Substitutions in a minibinder against an N-acetyltransferase domain-containing protein

The starting design is a minibinder of two helices joined by a loop, set against an N-acetyltransferase domain-containing protein.

Target: MPQLHIRPAAVTDLPAITAIYRHAVLHGTATFELDPPDLAEMTRRYEALAAAGFPYLVAVMEDIVVGYAYAGPYRPRPAYRFTVENSVYLDPAAQGRRIGTRLMQDLIAACEDRGYRQMIAVIGDSANAASIGVHARAGFEMIGTHPSVGFKFGRWLDTVMMQRALGEGGETTPKD

Starting design: MSDDEEEYKQMRRRIVRLRDRLQLIVAMLKAEKGGDSPRYEALLRIFRRMMRRLERLYEEFRDRFSR

Folding the sequences together gives this model.
């Protein structure tokens, strides 16, 4: 089996990341975006997260980026500052090889190292068994489902909410 | 080696070569302190053009080998 390598993303990875996300926007329900962002916009999003200190990782096989994952703010109000939301996207050819689980495990560790205390997954749609499975294997628990909150491909889609604690979670006061 | 395996390796080499050239341009941009010199602006234009070329190459690769 080709060797999988996970590392921090660099700006030169954004062409691959943009191509992976474009496919997810056009053909999948994991994102509720309808129009794929171009390379310039994807680069701006990456740079904003990197400047704010959030982890952004790529999975590489045979020198080709085959997936990526990142964390960002769950919500903008300051009381949420220790809670992150994750995103994971894989090239279709990389699915079924546990790459998503490996990316998620490394992302969790990176967020724990940064002092975050909760991680939330907002998964579209409730039929997305692959994403639900990756998160469950990474220790996320099901919180609930918002039925029919997205509309894509001519049909209503749910969001599934999953959550796990990071580090000490809610057991101790975080440091500012 | 099958024709598909040889095409896969050829396209992978094209991707790696272009990415390596981009990494060199990034290093050159970092060396151009100030950020508004004519040289810096020229390097930025090359960087942006090559980034778009690499994106197209990844899309071709996926169309060919990721179905």
């Amino acid at each position: 089996m080709p060797q999988l390598h996970i590392r921090p993303a660099a700006v030169t990875d954004l062409p691959a990341i943009t191509a992976i996300y474009r496919h997810a926007v056009l053909h999948g329900t994991a994102t509720f975006e309808l129009d794929p962002p171009d390379l310039a916009e994807m680069t701006r999003r990456y740079e904003a997260l990197a400047a704010a200190g959030f982890p952004y990782l790529v999975a590489v096989m045979e020198d080709i980026v085959v997936g990526y994952a990142y964390a960002g703010p769950y919500r903008p109000r300051p009381a949420y500052r220790f809670t992150v939301e994750n995103s994971v996207y894989l090239d279709p050819a990389a699915q079924g090889r546990r790459i998503g689980t490996r990316l998620m495990q490394d992302l969790i560790a990176a967020c724990e190292d940064r002092g975050y205390r909760q991680m939330i997954a907002v998964i579209g749609d409730s039929a997305n068994a692959a994403s639900i499975g990756v998160h469950a294997r990474a220790g996320f628990e099901m919180i609930g489902t918002h039925p029919s909150v997205g509309f894509k491909f001519g049909r209503w889609l749910d969001t599934v909410m999953m959550q796990r604690a990071l580090g000490e979670g809610g057991e101790t006061t975080p440091k500012d | 080696m099958s024709d598909d395996e040889e095409e896969y390796k050829q396209m992978r080499r094209r991707i790696v070569r272009l990415r390596d050239r981009l990494q060199l341009i990034v290093a050159m941009l970092k060396a151009e302190k100030g950020g508004d010199s004519p040289r810096y602006e020229a390097l930025l234009r090359i960087f942006r053009r090559m980034m778009r070329r690499l994106e197209r190459l990844y899309e071709e690769f996926r169309d060919r080998f990721s179905r």

The binder's first helix runs past the target's acidic Glu62–Asp63 loop and Ile64 toward Thr12. Its second helix lies along the target's surface from Val11 through Pro15 to Arg22, ending near Asp91. Nothing here is measured in a laboratory: structures and outcomes alike are computer predictions. All substitutions are in the binder, and each mutant is made from and compared with the current lead, the best design so far.

1. Q: What does p.Arg19Tyr + p.Leu22Phe + p.Tyr58His do to the starting design? A: The mutant is far less likely to bind, by the model. In the starting design, Arg19 hydrogen-bonds to the backbone of target Asp63, Leu22 grazes target Thr12, and Tyr58 covers target Pro15 and Ala16. The mutant has no reliable placement, so the loss cannot be traced to one substitution.

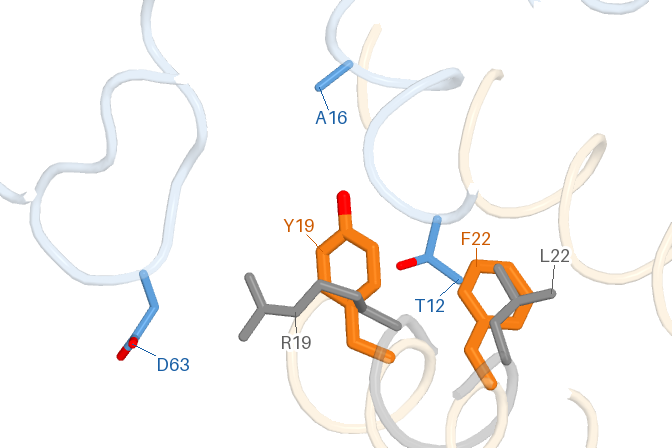
Close-up of p.Arg19Tyr + p.Leu22Phe laid onto the earlier pose, with old side chains gray, new ones orange, and target Thr12, Ala16 and Asp63 blue. Only one of the repeated predictions is pictured each time, with dashes for its possible hydrogen bonds; some don't hold up in repeat predictions, and the text doesn't count them.

2. Q: How does p.Leu22Met + p.Leu54Met + p.Glu55Pro fare? A: It is predicted to bind much worse. In the second helix, Leu54 and Glu55 rest against target Pro15, and Glu55 also meets target Leu39 and forms a salt bridge with target Arg22. Proline removes that charge and tends to break helices, making it a plausible culprit, though untested alone. No dependable bound arrangement emerges.

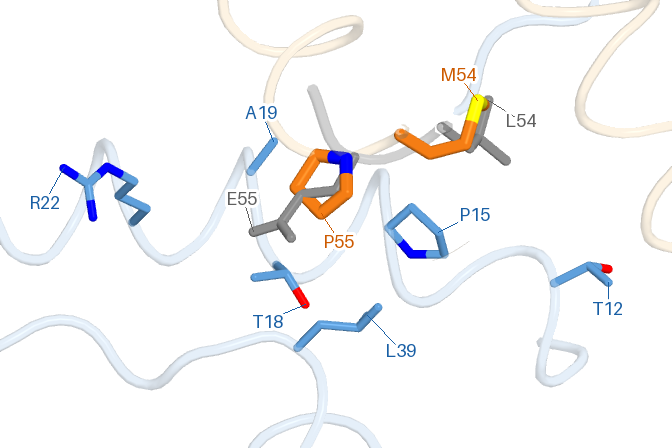
The substitutions p.Leu54Met + p.Glu55Pro near target Pro15, Arg22 and Leu39.

3. Q: What follows from p.Asp3Ala + p.Arg19Lys + p.Gln23Asp, all in the first helix? A: This mutant is expected to be a stronger binder and becomes the current lead. Where Arg19 reached the backbone of target Asp63, Lys19 forms a salt bridge with target Asp13 and a hydrogen bond to target Thr12, despite the like charge of target Arg7 nearby. Asp23 hydrogen-bonds to that same threonine, which Gln23 only leaned on. Binder Tyr58 shifts from target Pro15 toward Ile64 and the Val65 backbone. Position 3 has no steady contact either way, so the new polar pairings probably matter most, though no substitution is isolated.

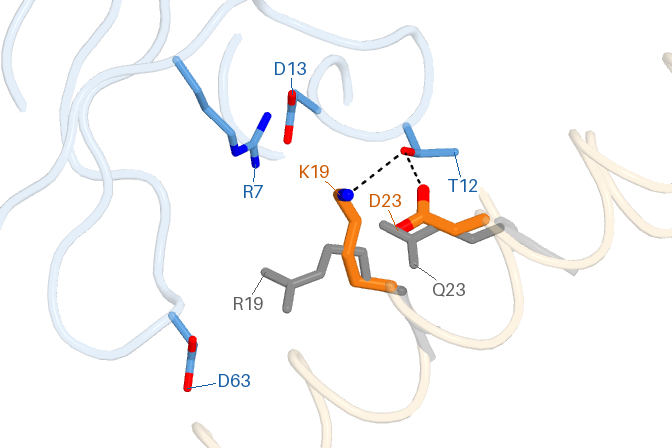
The substitutions p.Arg19Lys + p.Gln23Asp with target Arg7, Thr12, Asp13 and Asp63.

4. Q: What is the effect of p.Asp4Tyr? A: Predicted binding is about the same, and the current lead stays. Near the start of the first helix, neither aspartate nor tyrosine makes lasting contact with the target, so the ring appears to have nothing to work with.

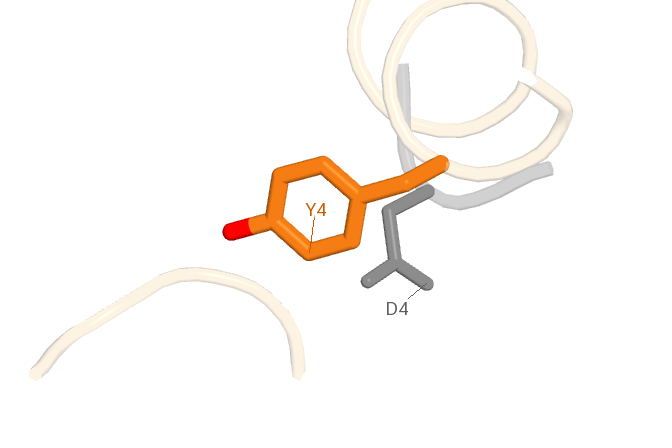
The substitution p.Asp4Tyr, with no target residue close enough to draw.

5. Q: How does p.Val16Asp + p.Leu22Asn + p.Arg62Tyr compare? A: A much weaker binder is expected. Val16 lay against target Asp63, whereas Asp16 loses contact, perhaps through repulsion between the acids. Binder Arg12 also loses its salt bridge to that residue. Asn22 still touches target Thr12. Near the end of the second helix, Tyr62 gives up arginine's salt bridge with target Asp91 but hydrogen-bonds to the target's Val65 backbone. This mutant alone cannot apportion the blame.

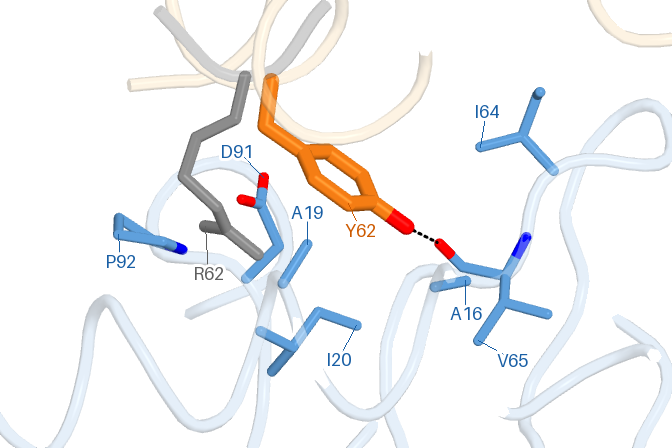
The substitution p.Arg62Tyr among target Ala19, Ile20, Val65 and Asp91.

6. Q: What happens with p.Lys19Val? A: By the model, binding becomes far less likely, with no convincing placement on the target. Short, uncharged valine can supply neither lysine's salt bridge to target Asp13 nor its hydrogen bond to target Thr12. Since this is the only change, it suggests that position 19 needs a long, positively charged hydrogen-bond donor.

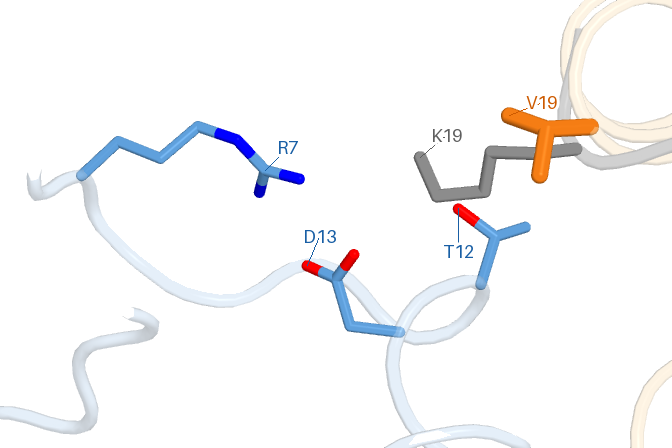
The substitution p.Lys19Val laid onto the earlier pose, beside target Arg7, Thr12 and Asp13.

7. Q: What comes of p.Met51Ser + p.Leu54Ile + p.Phe65Trp in the second helix? A: The mutant is predicted to bind far worse. Met51 spans target Val11, Thr12, Pro15 and Leu39, while Ser51 only brushes the last two. Ile54 keeps leucine's contact with target Pro15, and Trp65 loses phenylalanine's faint touch on target Ala93. Binder Arg12 switches its salt bridge from target Asp63 to Glu62, and binder Val16 leaves Asp63. Serine and isoleucine also favor helices less than the residues they replace, but the cause remains unresolved.

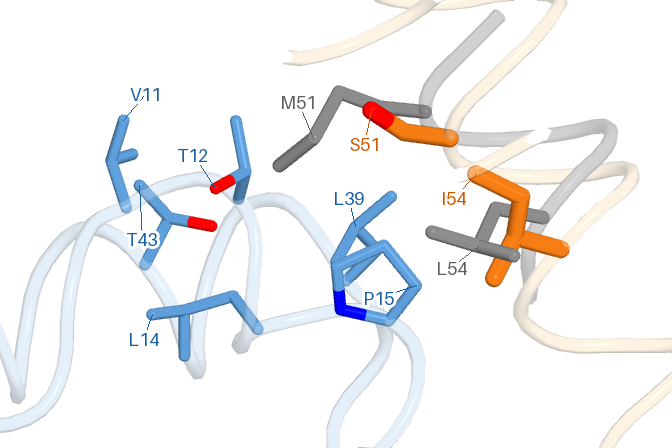
The substitutions p.Met51Ser + p.Leu54Ile near target Val11, Pro15 and Leu39.

8. Q: Where does p.Arg12Trp + p.Ile15Trp + p.Arg52Ile leave the design? A: It is expected to be a far weaker binder, and its position on the target is uncertain. In the current lead, Arg12 bonds to target Asp63 and the Glu62 backbone, Ile15 sits against target Ile64, and Arg52 hardly reaches target Leu39. Two bulky rings may crowd the acidic loop while removing a complementary charge.

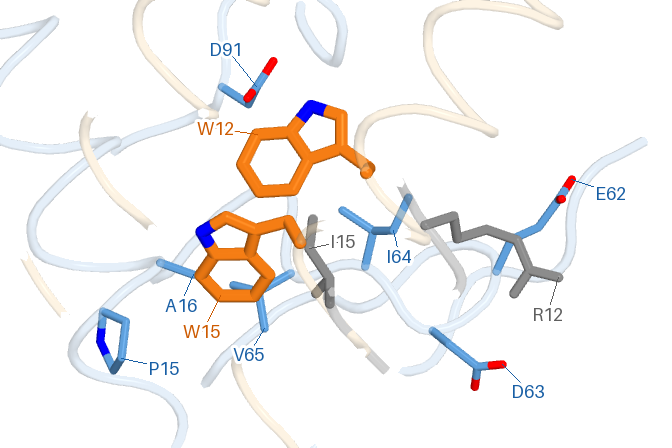
The substitutions p.Arg12Trp + p.Ile15Trp beside target Glu62, Asp63 and Ile64.

9. Q: What does the model make of p.Lys19Met + p.Leu22Phe + p.Phe47Asn? A: It finds the mutant much less likely to bind and cannot place it reliably. Methionine has lysine's reach but no charge to pair with target Asp13, consistent with the valine result. However, Leu22 against target Thr12 and Phe47 against target Val11 are replaced too, and either change could contribute.

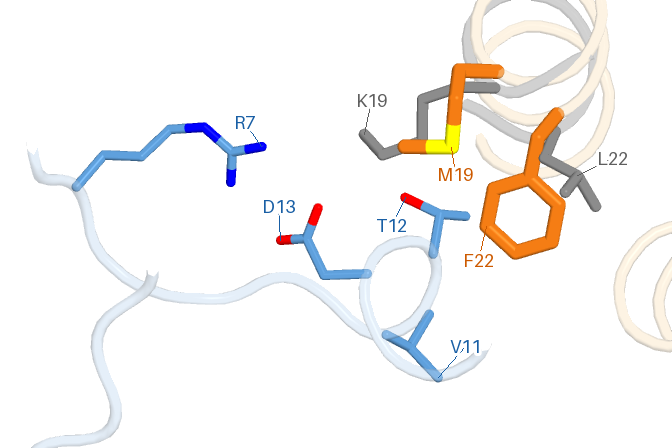
The substitutions p.Lys19Met + p.Leu22Phe laid onto the earlier pose, near target Val11, Thr12 and Asp13.

10. Q: What does p.Met51Ala do? A: Expected binding is essentially unchanged, and the substitution is not kept. Alanine loses methionine's contacts with target Val11 and Thr12 and only skims Pro15 and Leu39. Binder Asp23 and Val26 settle against target Thr12 and Val11 respectively, perhaps compensating. Losing methionine's bulk is therefore unlikely to explain mutant 7 by itself.

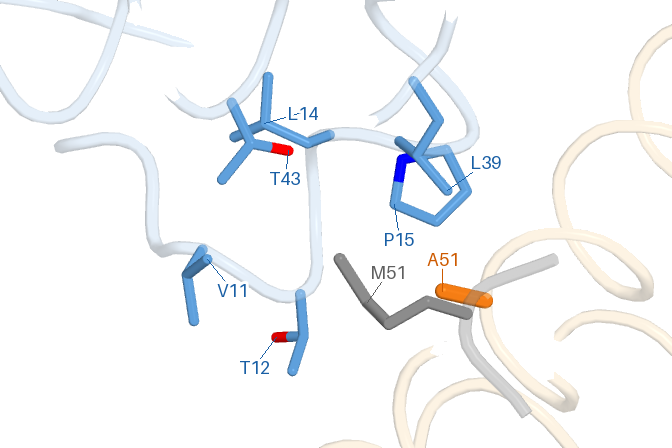
The substitution p.Met51Ala facing target Val11, Thr12, Pro15 and Leu39.

11. Q: How does p.Arg12His turn out? A: It is predicted to bind worse. Histidine keeps the hydrogen bond to the target's Glu62 backbone and the contact with Ile64, but loses the salt bridge to Asp63. Binder Tyr8 and Tyr58 lose hydrogen bonds as well. A shorter, mostly neutral side chain seems less suited to this acidic loop.

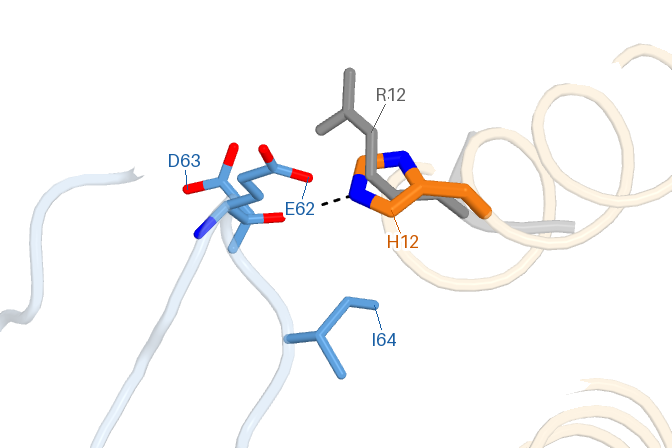
The substitution p.Arg12His at target Glu62, Asp63 and Ile64.

12. Q: What about p.Arg62Tyr by itself? A: The mutant is more likely to bind, by the model, and becomes the current lead. Arg62 touched target Ile20 and His23 and formed a salt bridge with Asp91. Tyr62 lies against target Ala19, Ile20 and Asp91 and hydrogen-bonds to the Val65 backbone, while binder Glu55 regains its salt bridge with target Arg22. A ring with a polar tip apparently suits this partly nonpolar patch. The loss in mutant 5 thus points to p.Val16Asp, p.Leu22Asn or the combination.

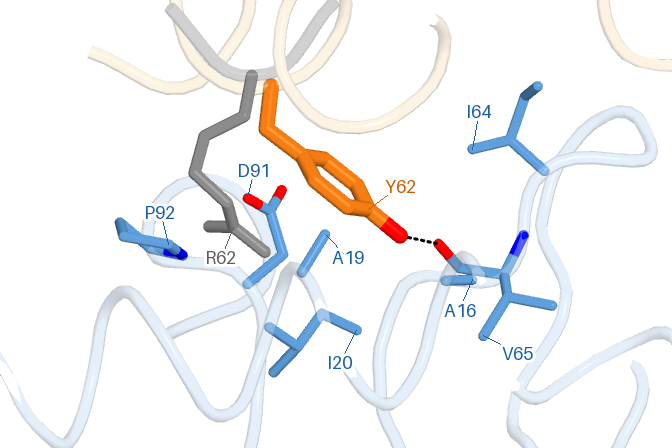
The substitution p.Arg62Tyr with target Ala19, Ile20, Val65 and Asp91.

13. Q: What results from p.Arg12Ile + p.Phe47Trp + p.Leu54Lys? A: Much worse binding is predicted, without a trustworthy bound structure. Isoleucine cannot replace arginine's salt bridge to target Asp63, tryptophan adds bulk where Phe47 met target Val11, and lysine brings charge where Leu54 met target Pro15. Any of these could be responsible.

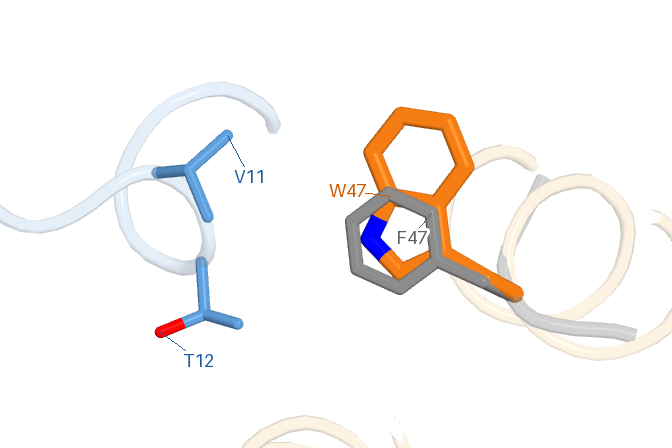
The substitution p.Phe47Trp laid onto the earlier pose, next to target Val11 and Thr12.

14. Q: How does the design respond to p.Met51Ala + p.Glu55Asn + p.Tyr58Met? A: It is about as likely to bind as before, by the model, so the current lead stands. Ala51 again makes only glancing contact. Asn55 exchanges the salt bridge with target Arg22 for a hydrogen bond to the target's Pro15 backbone. Met58 still covers target Pro15 and Ala16 but lets go of Ile64 and Val65. This stretch of the second helix appears fairly tolerant.

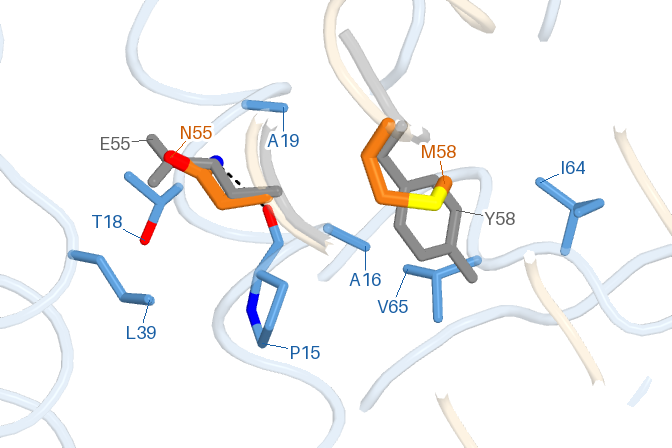
The substitutions p.Glu55Asn + p.Tyr58Met near target Pro15, Ala16, Thr18 and Ile64.

15. Q: What is the outcome of p.Tyr8Lys + p.Arg12Tyr + p.Val26Leu? A: The mutant is expected to be a weaker binder. Lys8 loses tyrosine's hydrogen bond to target Glu62 and finds no steady partner. Tyr12 stays against target Glu62 and Ile64 but cannot form the salt bridge with Asp63. Leu26 meets target Val11 and Thr12 more fully than valine did. The looser hold on the acidic loop probably outweighs that added contact.

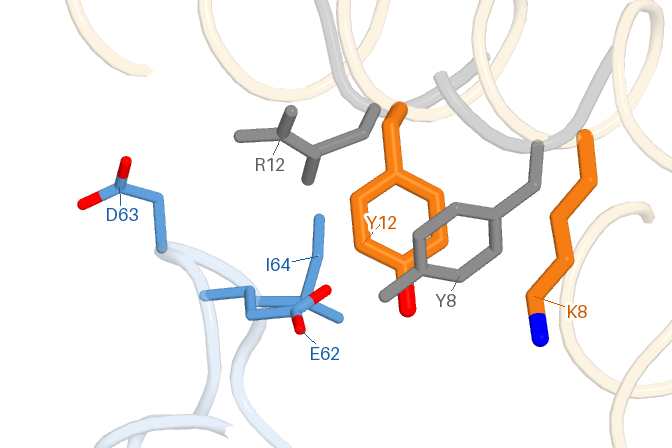
The substitutions p.Tyr8Lys + p.Arg12Tyr beside target Glu62, Asp63 and Ile64.

16. Q: What does p.Gly35Val do? A: The prediction for binding hardly moves, and glycine stays. This position lies in the loop between the binder's helices, where neither residue makes sustained contact with the target.

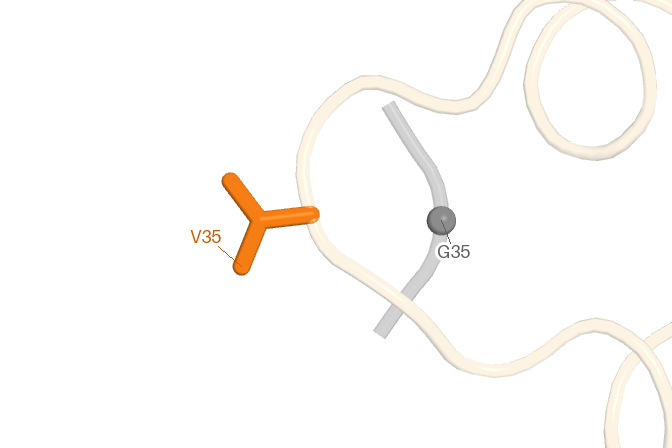
The substitution p.Gly35Val, with no target residue within drawing range.

17. Q: How does p.Tyr58Met fare on its own? A: It is predicted to bind about equally well and is not carried forward. Methionine keeps contact with target Ala16 but loses Pro15, Ile64 and the hydrogen bond to the Val65 backbone. Binder Arg12 also loses its salt bridge with target Asp63, so that bond cannot be the whole reason arginine is favored. The contacts do not explain why these losses cost so little.

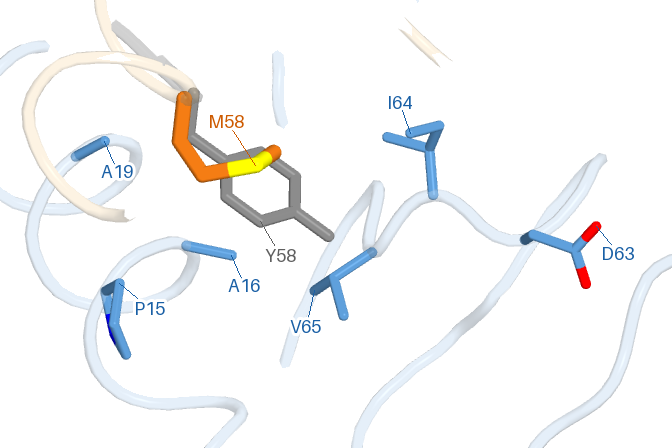
The substitution p.Tyr58Met with target Pro15, Ala16, Ile64 and Val65.

The best design overall is mutant 12, carrying p.Asp3Ala + p.Arg19Lys + p.Gln23Asp + p.Arg62Tyr. It is predicted to bind better than the starting design, with a confidently modelled interface.

Final design: MSADEEEYKQMRRRIVRLKDRLDLIVAMLKAEKGGDSPRYEALLRIFRRMMRRLERLYEEFYDRFSR

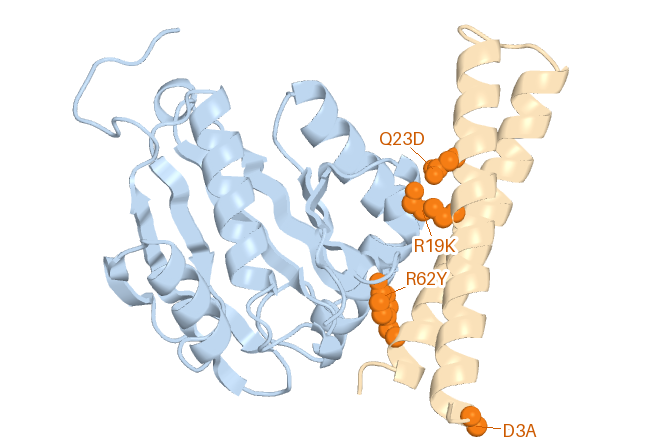
The whole final complex, with the target pale blue, the binder pale orange, and side chains that differ from the start as orange spheres.

For this target, the predictions favor long, positive side chains on the first helix: Lys19 toward target Asp13 and Thr12, and Arg12 toward the target's acidic loop. On the second helix they favor tyrosine over arginine at position 62, against target Ala19, Ile20 and the Val65 backbone. Each of these preferences has support from a single substitution.

Evidence from combined changes also favors binder Tyr8 and Asp23 as hydrogen-bond partners, and the existing nonpolar residues at 15, 16, 22, 47 and 54. Binder positions 4 and 35 tolerate the changes tried, as do 51 with alanine and 58 with methionine, despite their broad contacts. The predictions argue against removing the positive charge at 12 or 19 and, less certainly, against an acid at 16, tryptophans crowding target Ile64, or proline within the second helix.